# Nanobody substitutions against Immunity protein 51

A tyrosine on a strand, set among acidic loops, is the most distinctive residue of this site on bacterial Immunity protein 51. The binder is a nanobody (VHH) that meets the site with all three of its binding loops, CDR1, CDR2 and CDR3.

Target sequence: MNNNFDEKIKPFFFVEHENTASLCLNVGEYKAEIFEEREDEGFEGSGYDWQSLALVFLDEKVPELRDVIDFDSEASMFCAYSSDIEALKKFALLFKEACEDDKLIRDLFSRAELD

Starting nanobody sequence: QVQLVESGGGLVQPGGSLRLSCAASGRGLGRVFSRSLAWFRQAPGQGLEAVATITSRQGSTYYADSVKGRFTISRDNSKNTLYLQMNSLRAEDTAVYYCAAINFLPFEVFYWGQGTLVTVSS

A model of the two together, with the target as the first chain:
């Protein structure tokens, strides 16, 4: 396998700091069509909307990570962070994998809350 | 627009205690209280000092050395309320206290509260 962690999670990117790490996505391109399907409800595909999707994913697919992932999302950027770097890496891989499963990710998004 | 409103300030004698609260009103409460939160203060003639922070999910806290052991930050996510319990107050704690919603990485403030005055005086 020639791919590494960073390649597997693209277009998300992972930033490590001294005692924490962040998983980030510049929004507006990757999987934007999913958010467009609920545009009439007010979803814009913002970092806040991506966070709403991630929360459903955490609750339903990886509830063991629910209380170890915090968020710094903005309108233009989805951002999750944790002091448990290995937990965040696990979240990153599993969330990216879920995003690539169109049926699964649309099902999860159907339960995402606006705001 | 979200407004963060502090309460619980006032005049107290040295050695006394106060509990500050911060609540939000307006649209976008989820965007504010899903973030890490902080208390800042500004004493007369001084710069702004970060007093304490608390993360939303992990519940990790940080305290400035000047208040460690005397102040306790807490939050109630079900009520969208942030608290600061201030014990063993000193004259040096006199300041306007601000609640804030912050970005943790990099550290910066997204929303400021209106401020509440705490005066510690004999």

All structures and binding outcomes here come from computation, and none has been measured. Each candidate is compared with the parent sequence, meaning the best design up to that point. Residues are numbered sequentially along each chain, without an antibody numbering scheme.

## Candidate 1

Problem: What happens on changing the binder's serine 56 to aspartate, in CDR2?

Solution: The substitution is predicted to be beneficial, and this candidate becomes the parent sequence. Both residues hydrogen bond to target Asp70 through the backbone. Aspartate also places a negative charge near Asp70, which would normally be unfavorable, so the contacts do not explain the gain.

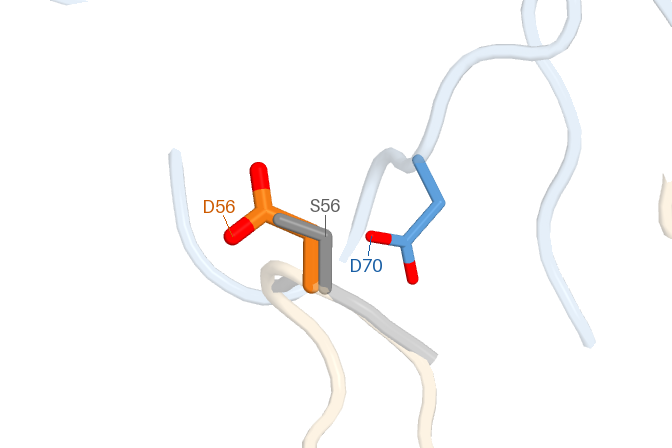
Serine 56 to aspartate beside Asp70, with the old side chain in gray, the new one in orange and the target residue in blue. Throughout, dashed lines are the polar contacts of just the one model drawn; the description keeps to bonds found in a majority of the models.

## Candidate 2

Problem: How does the binder respond to phenylalanine 110 to valine, in CDR3?

Solution: The predicted effect is neutral, and the parent sequence stays. In that parent, Phe110 rests against target Tyr48, whereas the smaller valine makes no lasting contact. Elsewhere, binder Thr55 settles against target Tyr81. The ring may contribute little, or the new packing may offset its loss.

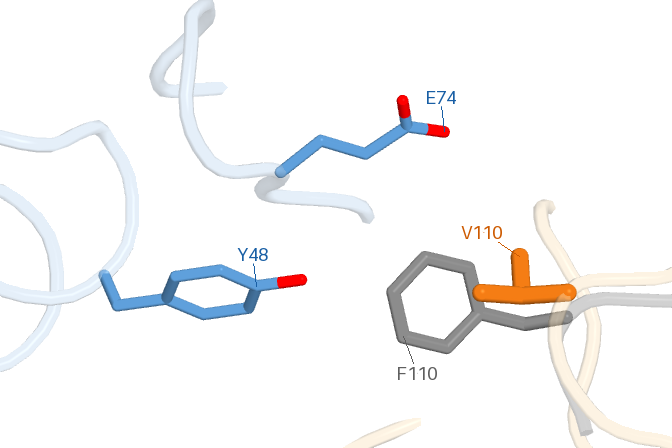
Phenylalanine 110 to valine, with target Tyr48 and Glu74.

## Candidate 3

Problem: What follows from changing glutamine 58 to leucine in the binder's CDR2?

Solution: This is predicted to be strongly deleterious and is not kept. Gln58 lies against target Val68 and Asp70 and hydrogen bonds to Asp70 and Ser83, including the Ser83 backbone. With leucine, the complex cannot be modelled reliably. A hydrocarbon side chain cannot supply the amide's hydrogen bonds, which is a likely cause.

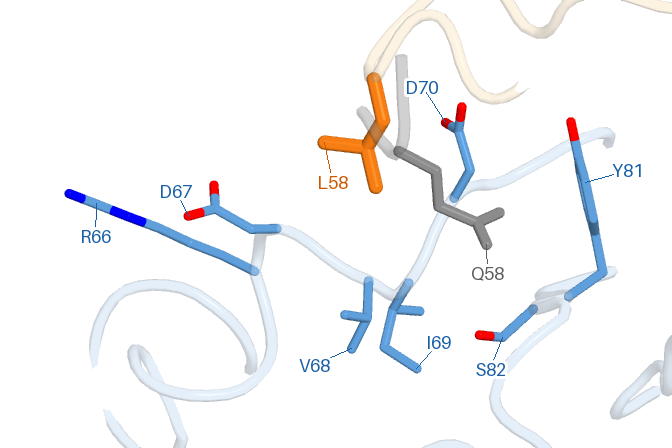
Glutamine 58 to leucine, with target residues including Val68, Asp70 and Ser82.

## Candidate 4

Problem: What does phenylalanine 110 to glutamine do in the binder's CDR3?

Solution: It is predicted to be tolerated, without displacing the parent sequence. The ring's packing against target Tyr48 disappears, and glutamine only grazes target Glu74. Since a polar side chain and a small hydrophobic one both fare about as well as phenylalanine, this position probably carries little of the interface.

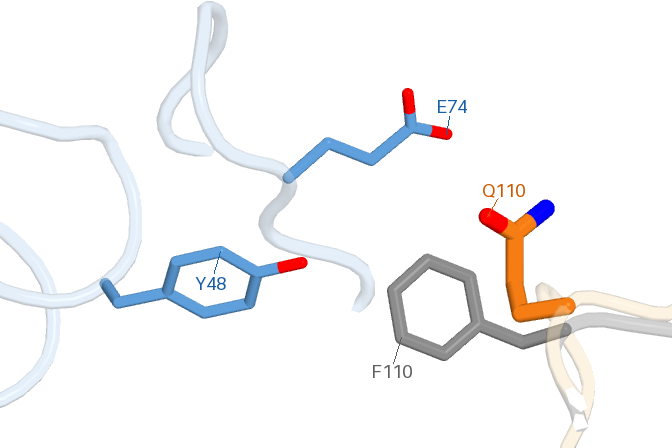
Phenylalanine 110 to glutamine, with target Tyr48 and Glu74.

## Candidate 5

Problem: How does leucine 105 to arginine, in the binder's CDR3, fare?

Solution: The substitution is predicted to be severely damaging, so leucine stays. Leu105 nestles against target His17 and Tyr81 while its backbone hydrogen bonds to Asp72. The arginine candidate has no dependable placement on the target. Its long, charged side chain may be hard to accommodate beside those rings.

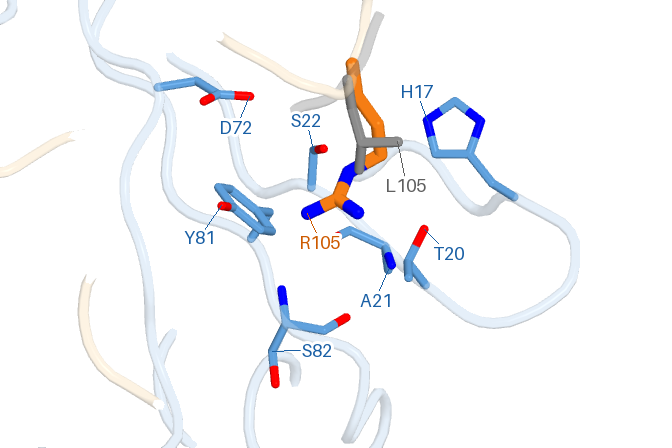
Leucine 105 to arginine, laid onto the parent's pose, near target His17, Asp72 and Tyr81.

## Candidate 6

Problem: What about leucine 105 to proline at the same binder position?

Solution: A strongly deleterious effect is predicted, and the candidate is set aside. No trustworthy arrangement of the complex emerges. Proline lacks a backbone amide hydrogen and restricts loop shape, so it plausibly disrupts the backbone bond to target Asp72, along with the packing against His17 and Tyr81.

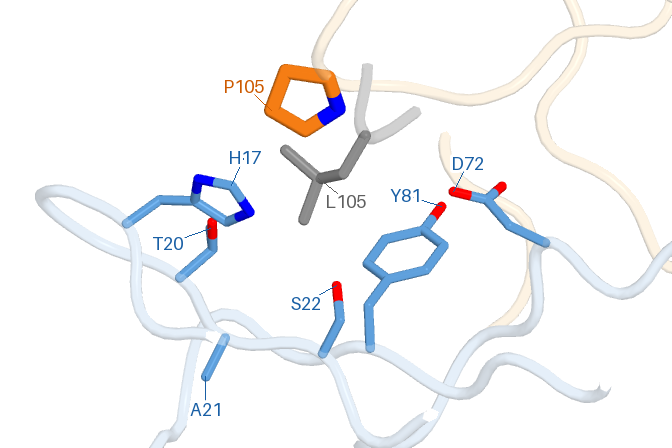
Leucine 105 to proline, overlaid on the parent's pose, near target His17, Asp72 and Tyr81.

## Candidate 7

Problem: What is the effect of threonine 55 to alanine in the binder's CDR2?

Solution: Alanine is predicted to be highly damaging, and threonine is retained. Thr55 only brushes target Asp70 and Tyr81, yet without it the binder cannot be placed with confidence. Such light contacts do not explain so large a loss. The branched, hydroxyl-bearing side chain may help hold CDR2 in shape.

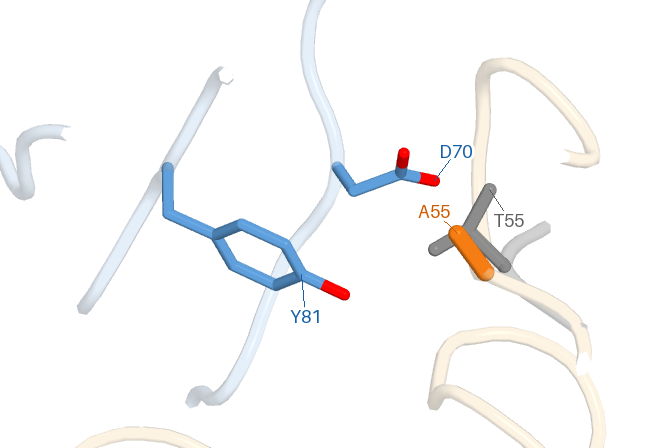
Threonine 55 to alanine, laid onto the parent's pose, with target Asp70 and Tyr81.

## Candidate 8

Problem: How does the binder fare with glutamine 58 to aspartate, in CDR2?

Solution: The change is predicted to be severely deleterious and is dropped. Glutamine's hydrogen bonds to target Asp70 and Ser83 give way to a complex too uncertain to interpret. Aspartate is shorter, cannot donate hydrogen bonds from its charged side chain, and may repel Asp70. Together with the leucine result, this suggests that the amide itself matters.

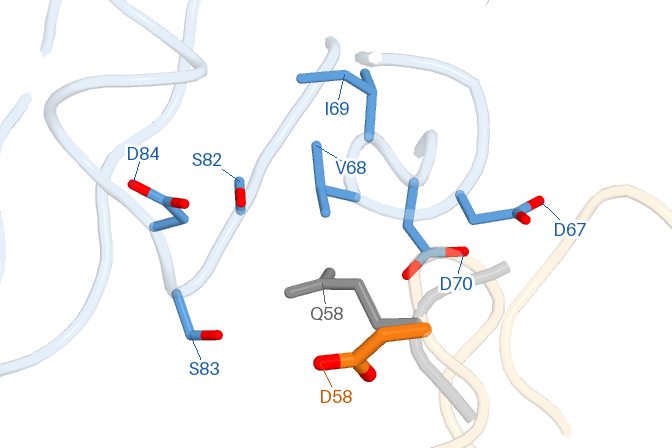
Glutamine 58 to aspartate, overlaid on the parent's pose, near target Val68, Asp70 and Ser83.

## Candidate 9

Problem: What comes of asparagine 103 to arginine in the binder's CDR3?

Solution: Arginine is predicted to be advantageous and joins Asp56 in the parent sequence. Asn103 lies against target Asp72 and hydrogen bonds to Glu74. Arg103 keeps that packing and forms a salt bridge with Glu74. Pairing a positive side chain with this acidic loop probably accounts for the gain.

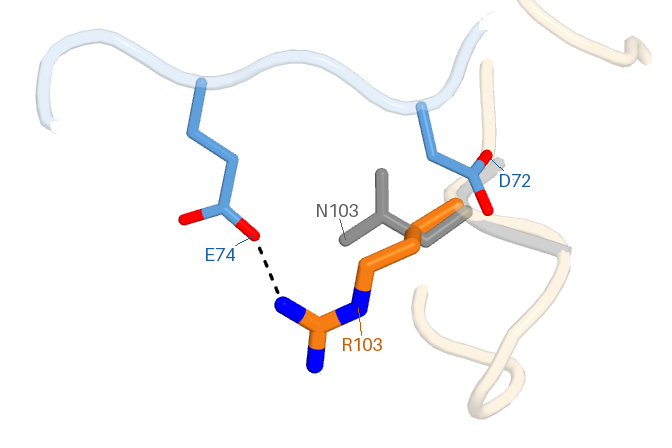
Asparagine 103 to arginine, with target Asp72 and Glu74.

## Candidate 10

Problem: With Arg103 present, what happens on reverting the binder's aspartate 56 to serine?

Solution: The reversal is predicted to be strongly damaging, so Asp56 remains. Serine keeps the backbone bond to target Asp70, adds a hydrogen bond to it and removes the like-charge pairing. Binder Thr55 also gains a hydrogen bond to Asp70, while binder Arg57 trades packing against target Asp67 for Phe71. However, binder Gln58 loses its packing and side-chain hydrogen bond with Asp70. Aspartate may therefore act indirectly, favoring a loop arrangement that seats Gln58 well.

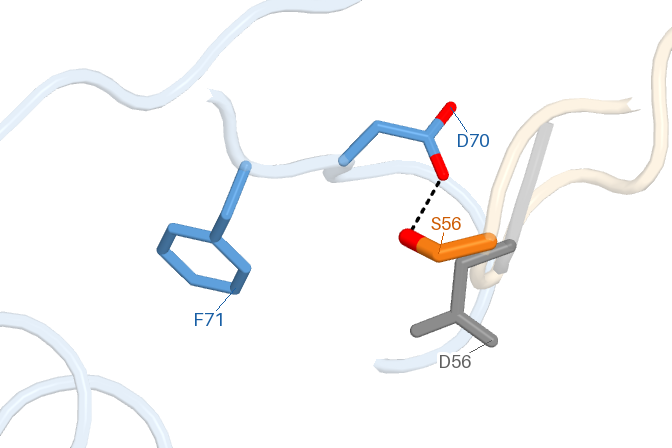
Aspartate 56 to serine, with target Asp70 and Phe71.

## Candidate 11

Problem: What does phenylalanine 107 to glycine do in the binder's CDR3?

Solution: It is predicted to be neutral, leaving the parent sequence unchanged. Neither residue maintains contact with the target. Removing a ring and freeing the backbone can unsettle a loop, but this part of CDR3 appears to absorb the change.

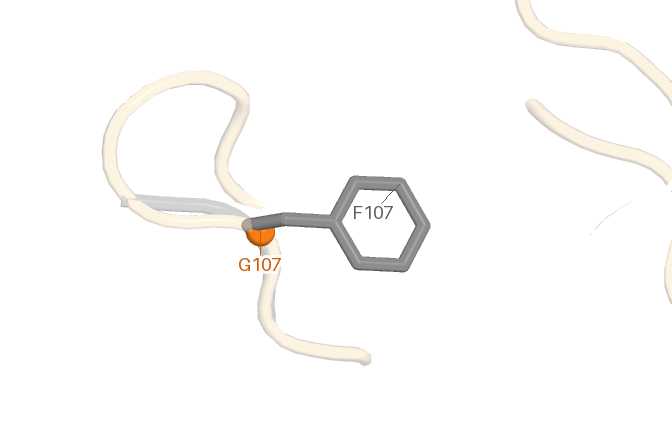
Phenylalanine 107 to glycine, with no target residue near enough to be drawn.

## Candidate 12

Problem: How does aspartate 56 to lysine, in the binder's CDR2, compare?

Solution: Lysine is predicted to be highly deleterious and is not adopted. Asp56 makes its backbone bond to target Asp70 despite their like charges, whereas the lysine candidate yields no reliable complex. Simple charge matching would suggest the opposite. As with serine, an effect on the arrangement of CDR2 is possible, although the contacts cannot confirm it here.

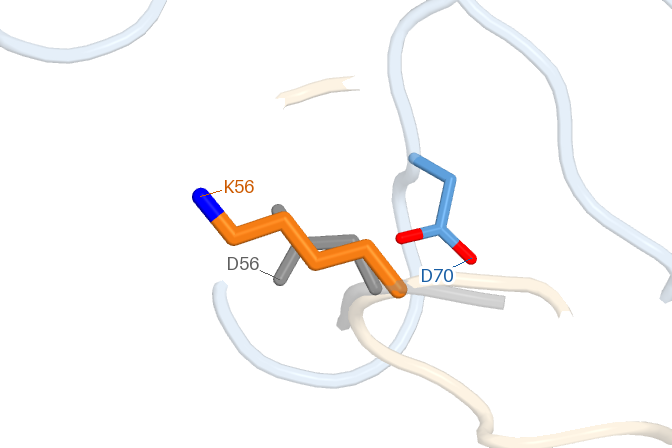
Aspartate 56 to lysine, with target Asp70.

## Candidate 13

Problem: What results from serine 36 to alanine in the binder's CDR1?

Solution: The substitution is predicted to be beneficial and is carried forward with Asp56 and Arg103. Ser36 hydrogen bonds to target Tyr81, while alanine only just reaches that residue. The contacts alone do not explain the improvement. One possibility is that the bond does not repay the cost of stripping water from the serine hydroxyl.

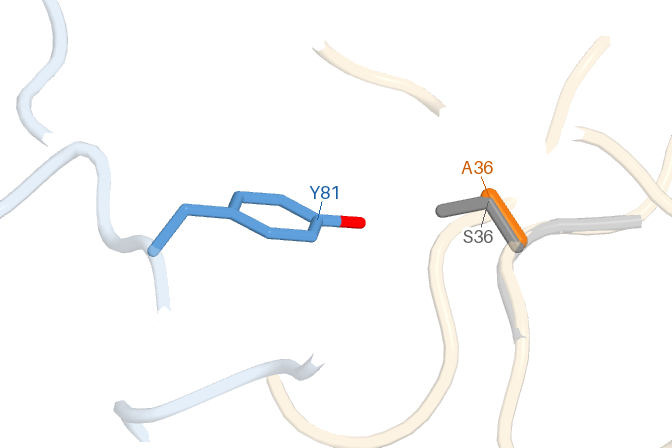
Serine 36 to alanine, with target Tyr81.

## Candidate 14

Problem: What is the outcome of leucine 105 to glutamine in the binder's CDR3?

Solution: Glutamine is predicted to be tolerated, though the parent sequence keeps leucine. Packing against target His17 and the backbone bond to Asp72 persist, while packing against Tyr81 is lost. A hydrophobic side chain thus seems dispensable. Unlike arginine and proline, which were tried in an earlier parent, glutamine combines a lack of charge with an ordinary backbone, and that may be enough.

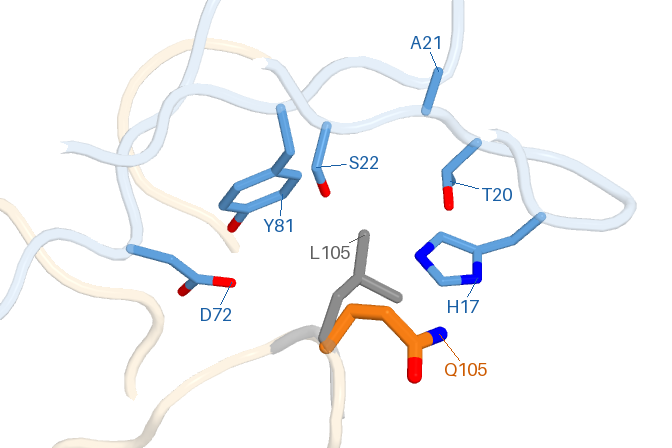
Leucine 105 to glutamine, with target residues including His17, Asp72 and Tyr81.

## Candidate 15

Problem: How does the binder respond to phenylalanine 104 to methionine, in CDR3?

Solution: A neutral result is predicted, and Phe104 stays. Both residues press against target Tyr81 and make a backbone hydrogen bond to Asp72. Methionine's flexible, nonpolar side chain apparently stands in for the ring, suggesting that this contact does not require aromatic character.

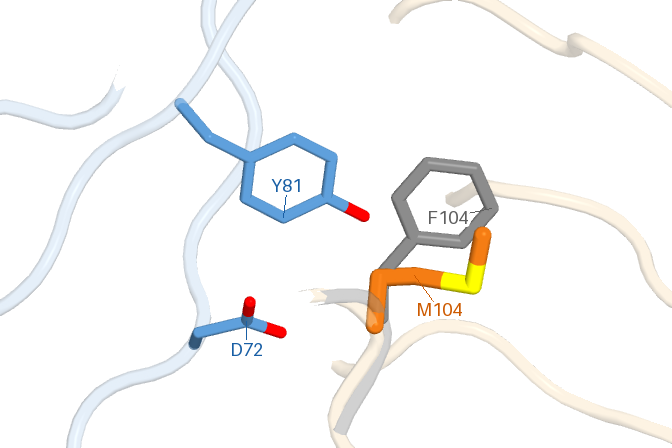
Phenylalanine 104 to methionine, with target Asp72 and Tyr81.

## Candidate 16

Problem: What follows from serine 34 to threonine in the binder's CDR1?

Solution: The change is predicted to be tolerated but is not carried forward. Threonine also has a hydroxyl and preserves the hydrogen bond to Gln51, on a target helix. Binder Arg31 gains a salt bridge with target Asp115, yet this added contact brings no clear predicted advantage.

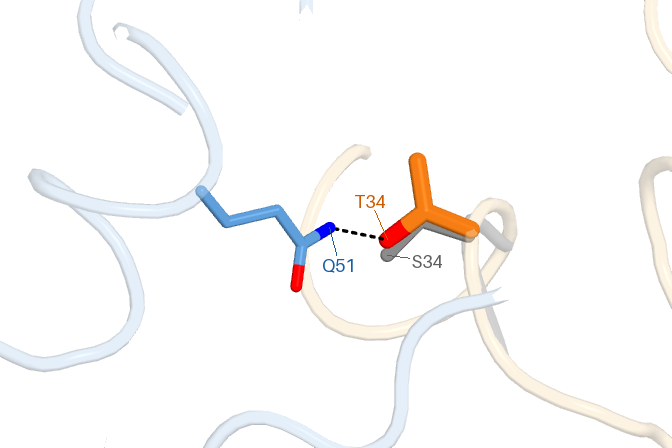
Serine 34 to threonine, with target Gln51.

## Candidate 17

Problem: What happens with phenylalanine 104 to tyrosine in the binder's CDR3?

Solution: This substitution is predicted to be neutral, so the parent sequence holds. Tyrosine retains both the packing against target Tyr81 and the backbone bond to Asp72, and its hydroxyl finds no new partner on the target. As with methionine, a bulky, largely nonpolar side chain seems sufficient.

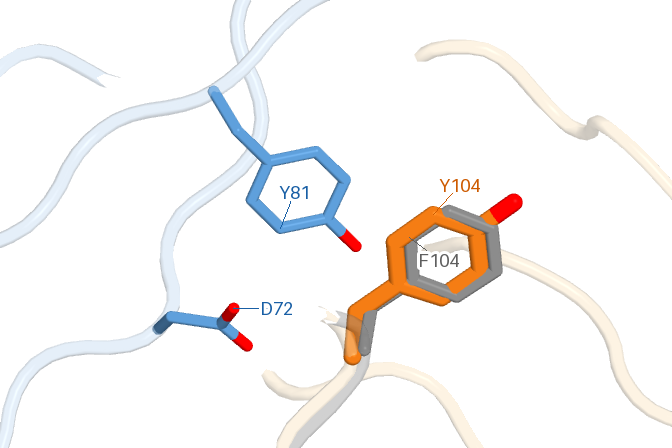
Phenylalanine 104 to tyrosine, with target Asp72 and Tyr81.

## The resulting design

The best design overall is candidate 13: QVQLVESGGGLVQPGGSLRLSCAASGRGLGRVFSRALAWFRQAPGQGLEAVATITDRQGSTYYADSVKGRFTISRDNSKNTLYLQMNSLRAEDTAVYYCAAIRFLPFEVFYWGQGTLVTVSS

It combines serine 36 to alanine, serine 56 to aspartate and asparagine 103 to arginine. Together these are predicted to be strongly beneficial relative to the start, and the interface is modelled with confidence.

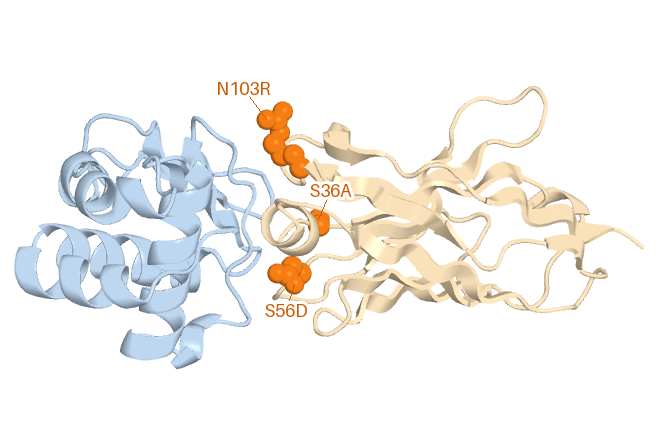
The whole final complex, with the target in pale blue, the binder in pale orange and the side chains that differ from the start as orange spheres.

## What does this target want from a binder?

The predictions favor a binder that makes backbone hydrogen bonds along the target's acidic loop, with CDR2 at Asp70 and CDR3 at Asp72, while packing against target Tyr81.

In CDR2, they favor Thr55, Asp56 and Gln58, whose amide reaches target Asp70 and Ser83. In CDR3, they favor arginine at 103 to pair with target Glu74, a bulky residue at 104 (phenylalanine, methionine or tyrosine) against target Tyr81, and leucine or glutamine at 105 against target His17. In CDR1, alanine is preferred to serine at 36, and either serine or threonine serves at 34. Binder positions 107 and 110 appear permissive.

The predictions disfavor alanine at 55, serine or lysine at 56, leucine or aspartate at 58, and arginine or proline at 105. Although the site is acidic, added positive charge is predicted to help only at 103 among the positions tried, where it has a specific partner.